# Binder notebook: a 71-residue minibinder on GreA

The target was the transcription elongation factor GreA from a Chloroflexota bacterium, possibly one domain of it. GreA helps stalled RNA polymerase resume by stimulating cleavage of the transcript.

Target sequence: MIKEKVNETAYITPRGVAKIEAELSYLKNTKRPDIIERLQDSLAGGDWIDNTEYLSVQDELAFVDGRIQELAYILRHAELIQPGEIDGIIRLGSTVVVQEEGAELETYTVVGPPEADPSNGLISNRSPLGRALVNHTIGDDVVVNAPNGVMRFRIIAVS

Starting binder sequence: SAEERDRRFRRYYAMARPEGFEPGMTEEEFKEEYRELYREMAEEDNEPDAPPYSEEELRRMWEEWKARQAR

Backbone model:
């Protein structure tokens, strides 16, 4: 079930499509069949002492099925985009170098929500940092109000 | 450490969620959203054993959050 309001158009790049297709293939062709086999094994054994395994496997199947539906929805409805092109102004597709006060430089690329992969530096234009960065330029200071503190960033470079 | 956990959470929040913490949330709504987001972070980082925030920590964070909203 989708928790957010999803009447906004989602955006994705060709790289994002490939990533979602790969995960969808893994879930459908490897993960789900493994779970189904485990579910069948838990029933075939007749071992009522270990109900925990049966319930755990059922929960896992539900999560995998929900994930398959979510990813399929994105592929069906997301709009393809190309990286941005205007110098110095941050928008969807921009790669930015930022510096938190007294910290190391960090590099992020602003992407649409389906392409978000924060561990690889791909942040959504809908994320708190992405929203704070879009439409700003080199030299600007931006803030993110996290629930456990305020973060401040200086924009060092945009490409 | 608790400081490193907090820093990692702030960074995850900054990069991950569009919205989830609104002025006027009740304490319980705040804590539940915080737990959900922290769990997402731990799964993304492949650290399923990451210790959760305690009730005392969550209450303290909520009080500080509420105070910042009053400004």
């Amino acid at each position: 079930m989708i928790k957010e309001k999803v009447n906004e158009t989602a955006y994705i790049t060709p790289r994002g499509v490939a990533k979602i297709e790969a995960e969808l293939s893994y879930l459908k062709n490897t993960k789900r069949p493994d779970i189904i086999e485990r579910l069948q094994d838990s029933l075939a054994g007749g071992d009522w002492i270990d109900n925990t395994e049966y319930l755990s496997v059922q929960d896992e199947l539900a999560f995998v099925d929900g994930r398959i539906q979510e990813l399929a929805y994105i592929l069906r409805h997301a709009e393809l985009i190309q990286p941005g092109e205007i110098d110095g102004i941050i928008r969807l597709g921009s790669t930015v170098v930022v510096q938190e006060e007294g910290a190391e430089l960090e590099t992020y690329t602003v992407v649409g929500p389906p392409e978000a992969d924060p561990s690889n530096g791909l942040i959504s234009n809908r994320s708190p940092l992405g929203r704070a960065l879009v439409n700003h330029t080199i030299g600007d200071d931006v803030v993110v109000n996290a629930p456990n503190g305020v973060m401040r960033f200086r924009i060092i470079a945009v490409s | 450490s608790a400081e490193e956990r907090d820093r990692r959470f702030r960074r995850y929040y900054a990069m991950a969620r569009p919205e989830g913490f609104e002025p006027g949330m009740t304490e319980e709504e705040f804590k539940e959203e915080y737990r959900e987001l922290y769990r997402e972070m731990a799964e993304e980082d492949n650290e399923p054993d990451a210790p959760p925030y305690s009730e005392e920590e969550l209450r303290r964070m909520w009080e500080e959050w509420k105070a910042r909203q009053a400004r």

A computational model predicted the interfaces and scored them, so structures and binding changes alike are calculations, not measurements. Whether any of these designs really binds is unknown.

## The site

The target's surface here is mostly strand and loop. Its center is a run from V144 to M151, with P147 and N148 at a loop. To one side lie P118, I123 and P128; to another, the acidic pair E100 and E106 beside Y108.

The binder has three helices. Helix 1 supplies most of the contacts: F9 and Y13 against P147, R10 along the strand, R11 in salt bridges with E100 and E106, and M15 near Y108. F21, F30, Y34 and W65 add to the cover over P147, and R68 hydrogen-bonds to the backbone of A146 and P147.

Each round below edited the best design so far, called the template.

## Round 1: M15I/E44R

M15, on helix 1, packed against the target's Y108, P118 and I123. E44, on helix 2, had no steady target contact.

The sequence containing M15I/E44R was predicted to bind the target with about the same tightness, so the template stayed. I15 kept all three of M15's contacts, while R44 only grazed P118 and S119. One greasy side chain replaced another at 15, which probably explains the small effect.

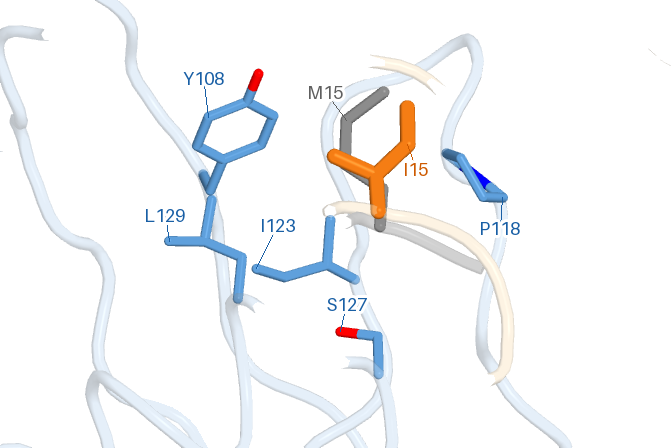
Close-up of M15I beside target residues Y108, P118 and I123, with the old side chain gray, the new one orange and the target's residues blue. Each close-up shows one of several predicted models, with close polar atoms joined by dashes; some don't hold up in repeat predictions, and the text doesn't count them.

## Round 2: R10V/F21W

R10, on helix 1, lay along the target's A146, N148, G149 and M151. F21, in the loop after that helix, packed on P147.

With R10V/F21W, the binder was predicted to hold the target far less firmly, and the template stayed. V10 and W21 still met the same target residues, but F9 lost P147 and Y13 lost V144. Valine is shorter than arginine and uncharged, which may have cost support along the strand, though F21W was not tested apart.

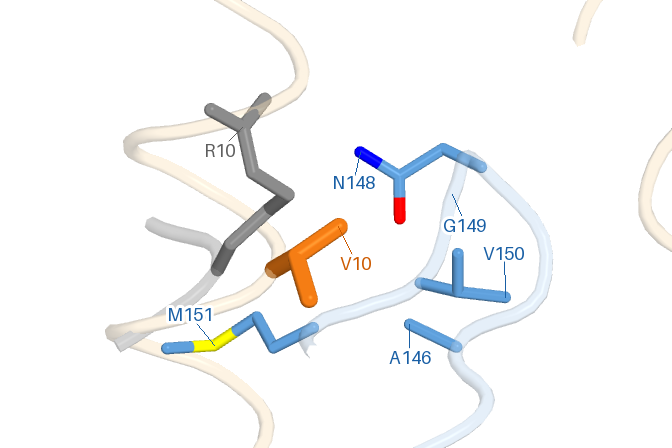
Close-up of R10V against target residues A146, N148, G149 and M151.

## Round 3: F9S/Y13I

Both residues sit on helix 1. F9 packed on the target's P147, and Y13 covered P128, V144, A146 and P147.

F9S/Y13I on the target: probable impairment, and a large one by prediction. The template stayed. The model could not place this variant reliably, so no new contacts can be read. The likely reason is that two aromatic rings were lost from a greasy patch at once.

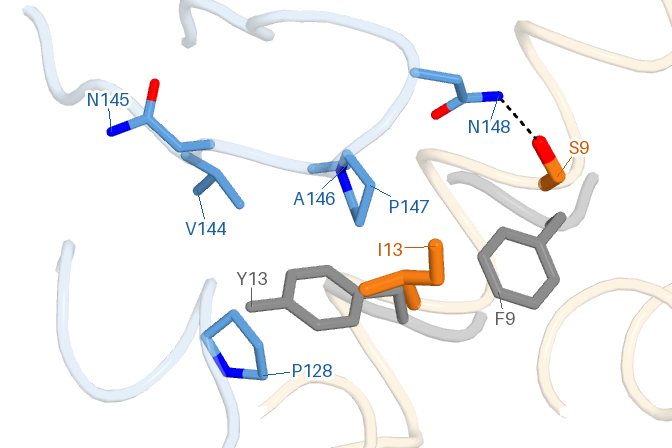
Close-up of F9S and Y13I near target residues P128, V144, A146 and P147.

## Round 4: A16H/E19D

A16 and E19 are in the loop after helix 1. A16 only brushed the target's S127, while E19 formed a salt bridge with R131.

The sequence containing A16H/E19D was predicted to bind the target more tightly, and both edits entered the template. H16 now packed on P118, a residue M15 no longer touched. D19 had no steady contact, so the salt bridge was gone. The larger histidine side chain probably helped by reaching P118, but the two edits were never separated.

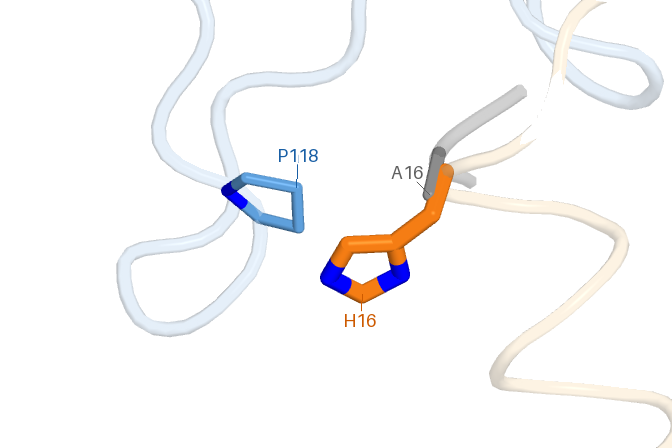
Close-up of A16H beside target residue P118.

## Round 5: R17Y/R68F

R17, in the same loop, lightly touched the target's S127 and P128. R68, on helix 3, hydrogen-bonded to the backbone of A146 and P147 and packed on G149.

With R17Y/R68F, the binder was predicted to hold the target less firmly, and the template stayed. Y17 touched no more than R17 had, and F68 moved to N145. R10 gained a hydrogen bond to the backbone of N148, and D19 a salt bridge with R126, yet neither rescued the result. Phenylalanine's side chain cannot hydrogen-bond as arginine's did, a likely part of the loss.

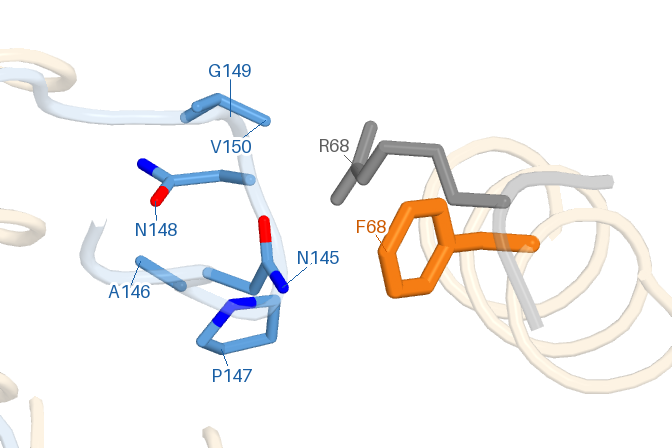
Close-up of R68F near target residues N145, A146, P147 and G149.

## Round 6: Y13P/A14F/Y34R/Y53W

On helix 1, Y13 covered the target's P128, V144, A146 and P147, and A14 made a backbone-to-backbone hydrogen bond with L129. Y34, on helix 2, packed on P147 and N148 and hydrogen-bonded to N148. Y53, in a loop, grazed N148.

Y13P/A14F/Y34R/Y53W on the target: probable impairment, again large as modelled. The template stayed. The variant had no reliable placement. Proline tends to break helices, so Y13P may well have disturbed helix 1, but four edits together leave the blame unassigned.

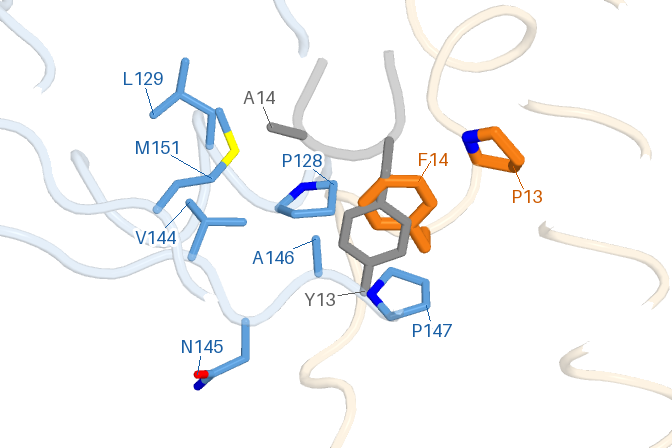
Close-up of Y13P and A14F, laid onto the earlier design's pose, near target residues P128, L129, V144 and A146.

## Round 7: R7Q/R10F

Both positions are on helix 1. R7 made a salt bridge with the target's E100, and R10 packed along A146, N148, G149 and M151.

The sequence containing R7Q/R10F was predicted to bind the target much more loosely, so the template stayed. Q7 merely skimmed M151. F10 picked up V144 and V150 but gave up N148, while R11 lost its hydrogen bond to Y108. Neutral glutamine cannot replace a salt bridge to E100, which is one probable cost.

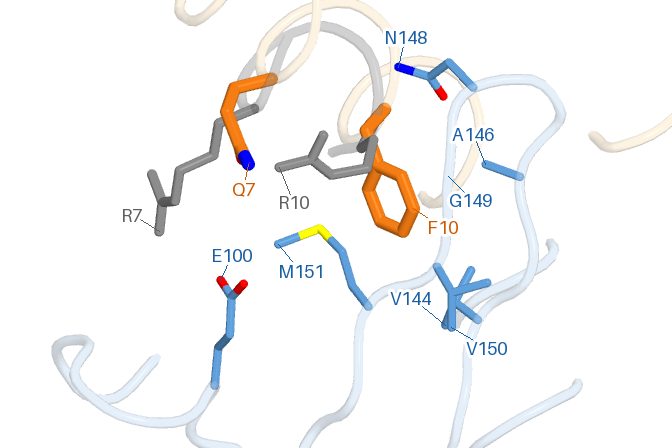
Close-up of R7Q and R10F near target residues E100, V144, G149, V150 and M151.

## Round 8: R17E/Y34M

R17, in the loop, still made only light contact with the target's S127 and P128. Y34, on helix 2, packed on P147 and N148 and hydrogen-bonded to N148.

With R17E/Y34M, the binder was predicted to hold the target more firmly, and both edits joined the template. E17 packed on P113, S124 and R126 and hydrogen-bonded to S124. M34 kept P147 but lost N148, to which Y53 now hydrogen-bonded. A negative charge beside R126 probably suits the site better than R17's positive one, though Y34M may have contributed.

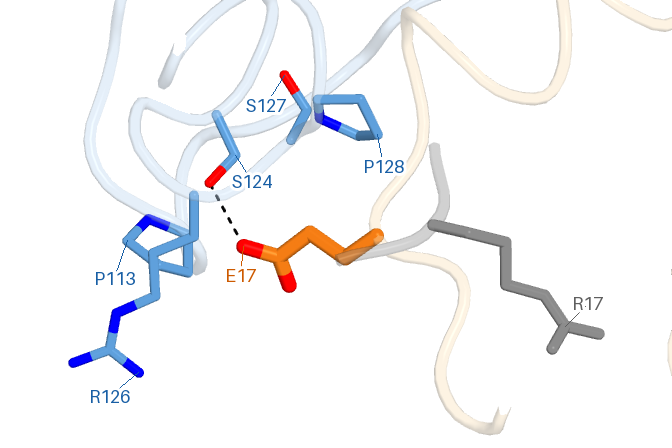
Close-up of R17E near target residues P113, S124 and R126.

## Round 9: R8Y/M61A

R8, on helix 1, had no steady target contact. M61, on helix 3, packed on the target's N148.

R8Y/M61A on the target: probable wash, by the model's estimate. The template stayed. Y8 also found no steady contact, and A61 just reached P147. R68 packed on G149 again. M61's contact was probably worth little, since trimming the side chain changed so little overall.

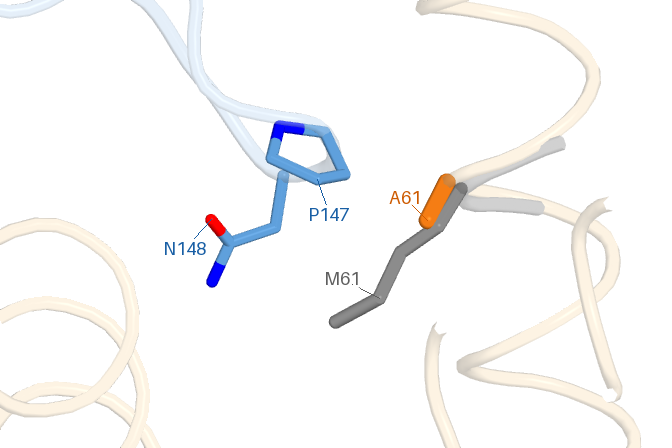
Close-up of M61A near target residues P147 and N148.

## Round 10: F9P/A14K

F9, on helix 1, now packed on both P147 and N148 of the target. A14, one turn further along, kept its backbone hydrogen bond with L129.

The sequence containing F9P/A14K was predicted to bind the target far more loosely, and the template stayed. No trustworthy placement emerged. Proline lacks F9's aromatic ring and fits poorly within a helix, a likely source of trouble, but A14K cannot be cleared.

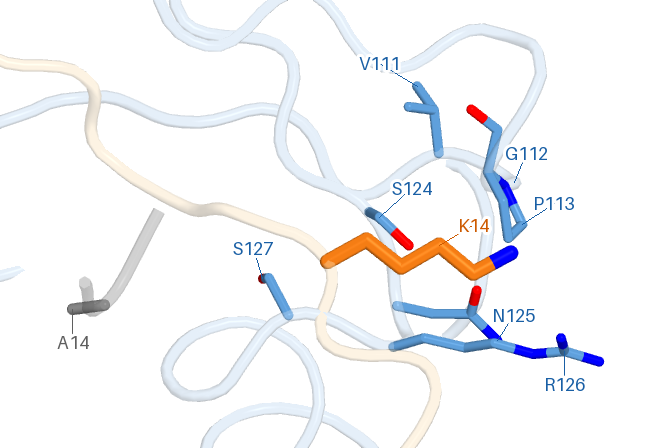
Close-up of A14K, laid onto the earlier design's pose, near target residues P113, S124 and R126.

## Round 11: W65L/R68F

Both residues are on helix 3. W65 packed on the target's P147, and R68 hydrogen-bonded to the backbone of A146 and P147.

With W65L/R68F, the binder was predicted to hold the target far less firmly, so the template stayed. L65 had no steady contact and F68 sat against N145. Leucine is smaller than tryptophan and has no aromatic ring, which probably left P147 less covered. The lost R68 hydrogen bonds are an equally open explanation.

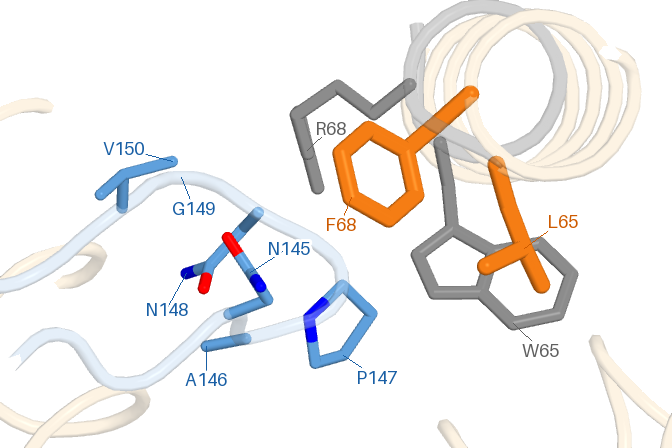
Close-up of W65L and R68F near target residues N145, A146 and P147.

## Round 12: R10K/M15N/M61R/R68A

R10 packed along the target's A146, N148, G149 and M151, and M15 on Y108 and I123. On helix 3, M61 packed on N148 and R68 hydrogen-bonded to the backbone of A146 and P147.

R10K/M15N/M61R/R68A on the target: probable impairment, predicted to be large. The template stayed. K10 and N15 met the same residues as before, and R61 gained a hydrogen bond to the backbone of N148. A68, however, only packed on N145. Alanine's side chain cannot hydrogen-bond, so losing R68 is a plausible cause, one of several.

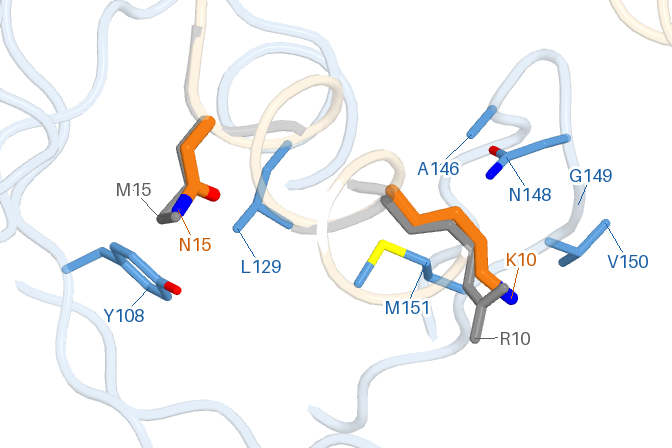
Close-up of R10K and M15N near target residues Y108, A146, N148, G149 and M151.

## Round 13: Y13I/H16K/Y53K/Q69S

Y13 covered the target's P128, V144, A146 and P147, H16 packed on P118, and Y53 hydrogen-bonded to N148. Q69, on helix 3, had no steady contact.

The sequence containing Y13I/H16K/Y53K/Q69S was predicted to bind the target much more loosely, and the template stayed. Its placement was too uncertain to read contacts from. Isoleucine has no aromatic ring to replace Y13's, a likely factor among the four edits.

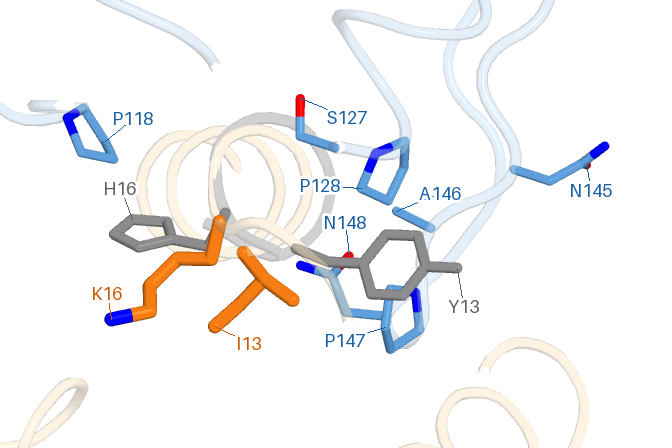
Close-up of Y13I and H16K near target residues P118, P128, A146 and P147.

## Round 14: P18G/E33A/A42V/M61A

P18, in the loop after helix 1, packed on the target's P128, and M61 on N148. E33 and A42, on helix 2, had no steady target contact.

With P18G/E33A/A42V/M61A, the binder was predicted to hold the target more firmly, and all four edits entered the template. G18 lost P128, A61 only skimmed P147 and N148, and A33 and V42 stayed clear of the target. R68 packed on G149 again. These contacts do not explain the gain.

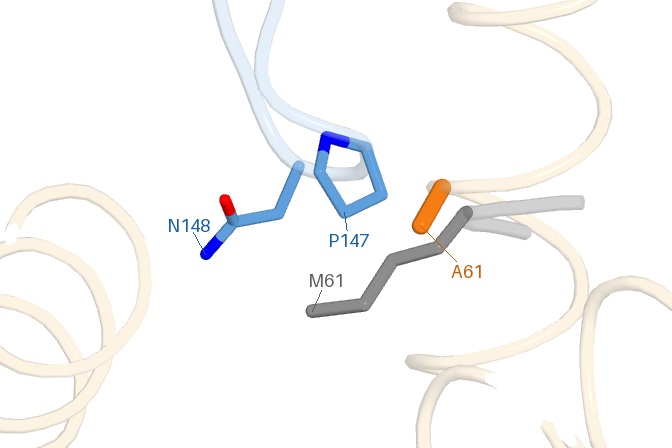
Close-up of M61A near target residues P147 and N148.

## Round 15: R10F/A61Y

R10 packed along the target's A146, N148, G149 and M151. A61 made only slight contact with P147 and N148.

R10F/A61Y on the target: probable impairment, of plain size in the model. The template stayed. F10 spread over V144, A146, G149, V150, M151 and F153, and Y61 packed on N148. Meanwhile R11 lost its hydrogen bond to Y108, and Y53 its bond to N148. The added greasy contact probably did not repay those lost polar ones.

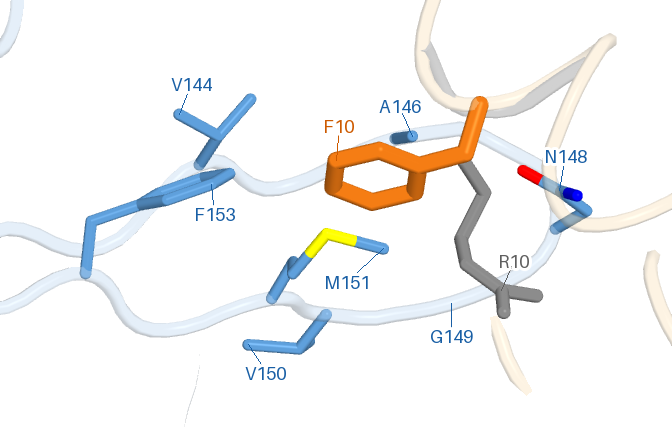
Close-up of R10F near target residues V144, G149, V150, M151 and F153.

## Round 16: Y13E/F30Y

Y13 covered the target's P128, V144, A146 and P147. F30, on helix 2, packed on P147.

The sequence containing Y13E/F30Y was predicted to bind the target far more loosely, so the template stayed. E13 hydrogen-bonded to the backbone of N148 but lost P128 and V144, while Y30 hydrogen-bonded to the backbone of P147. D6 lost its bond to N148, and F9 its packing on P147. A charged side chain probably suits this greasy patch poorly.

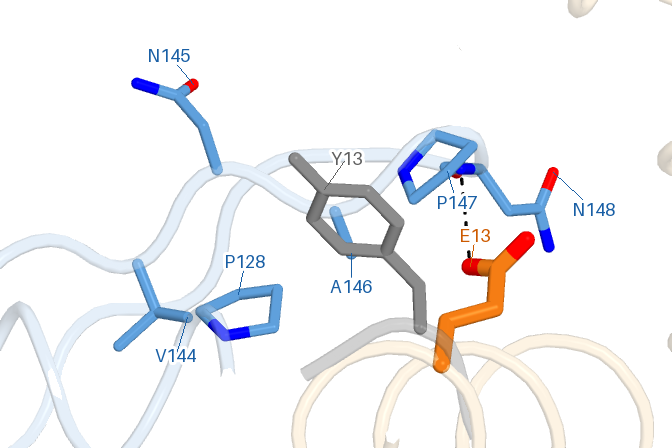
Close-up of Y13E near target residues P128, V144, A146, P147 and N148.

## The best design

The template from round 14 remained the best, with a predicted hold on the target far firmer than the start's. It carries A16H, R17E, P18G, E19D, E33A, Y34M, A42V and M61A.

Best binder sequence: SAEERDRRFRRYYAMHEGDGFEPGMTEEEFKEAMRELYREMVEEDNEPDAPPYSEEELRRAWEEWKARQAR

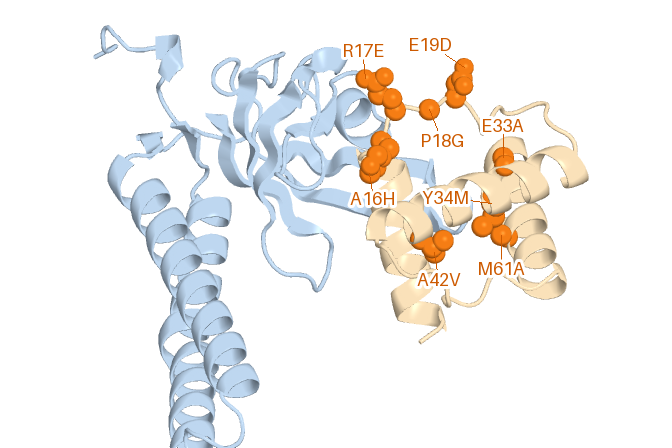
The whole final complex, with the target pale blue, the binder pale orange and the side chains that differ from the start shown as orange spheres.

## What this target wants from a binder

The predictions favor an aromatic cover over the target's P147, built from F9, Y13, F21, F30 and W65. Y13 is the best supported: isoleucine, proline and glutamate all accompanied large predicted losses, though always with other edits. Serine and proline at 9 fared no better, with the same caveat.

Arginine is favored at 10 and 68. Valine, lysine and phenylalanine at 10 all came with losses, even where phenylalanine touched more of the target. At 68, phenylalanine and alanine gave up the hydrogen bonds to the backbone of A146 and P147. R11, never edited, faces E100 and E106 with the opposite charge.

Position 15 seems to want a greasy side chain: isoleucine passed, while asparagine appeared only in a poor group. In the loop, histidine at 16 to meet P118 and glutamate at 17 near S124 and R126 both arrived with predicted gains. Position 61 tolerates a small alanine.

The predictions advise against proline within helix 1, charge at position 13, and trading R10 or R68 for greasy bulk. Since nearly every lesson comes from edits made together, single changes at 10, 13 and 68 would be the most informative next tests.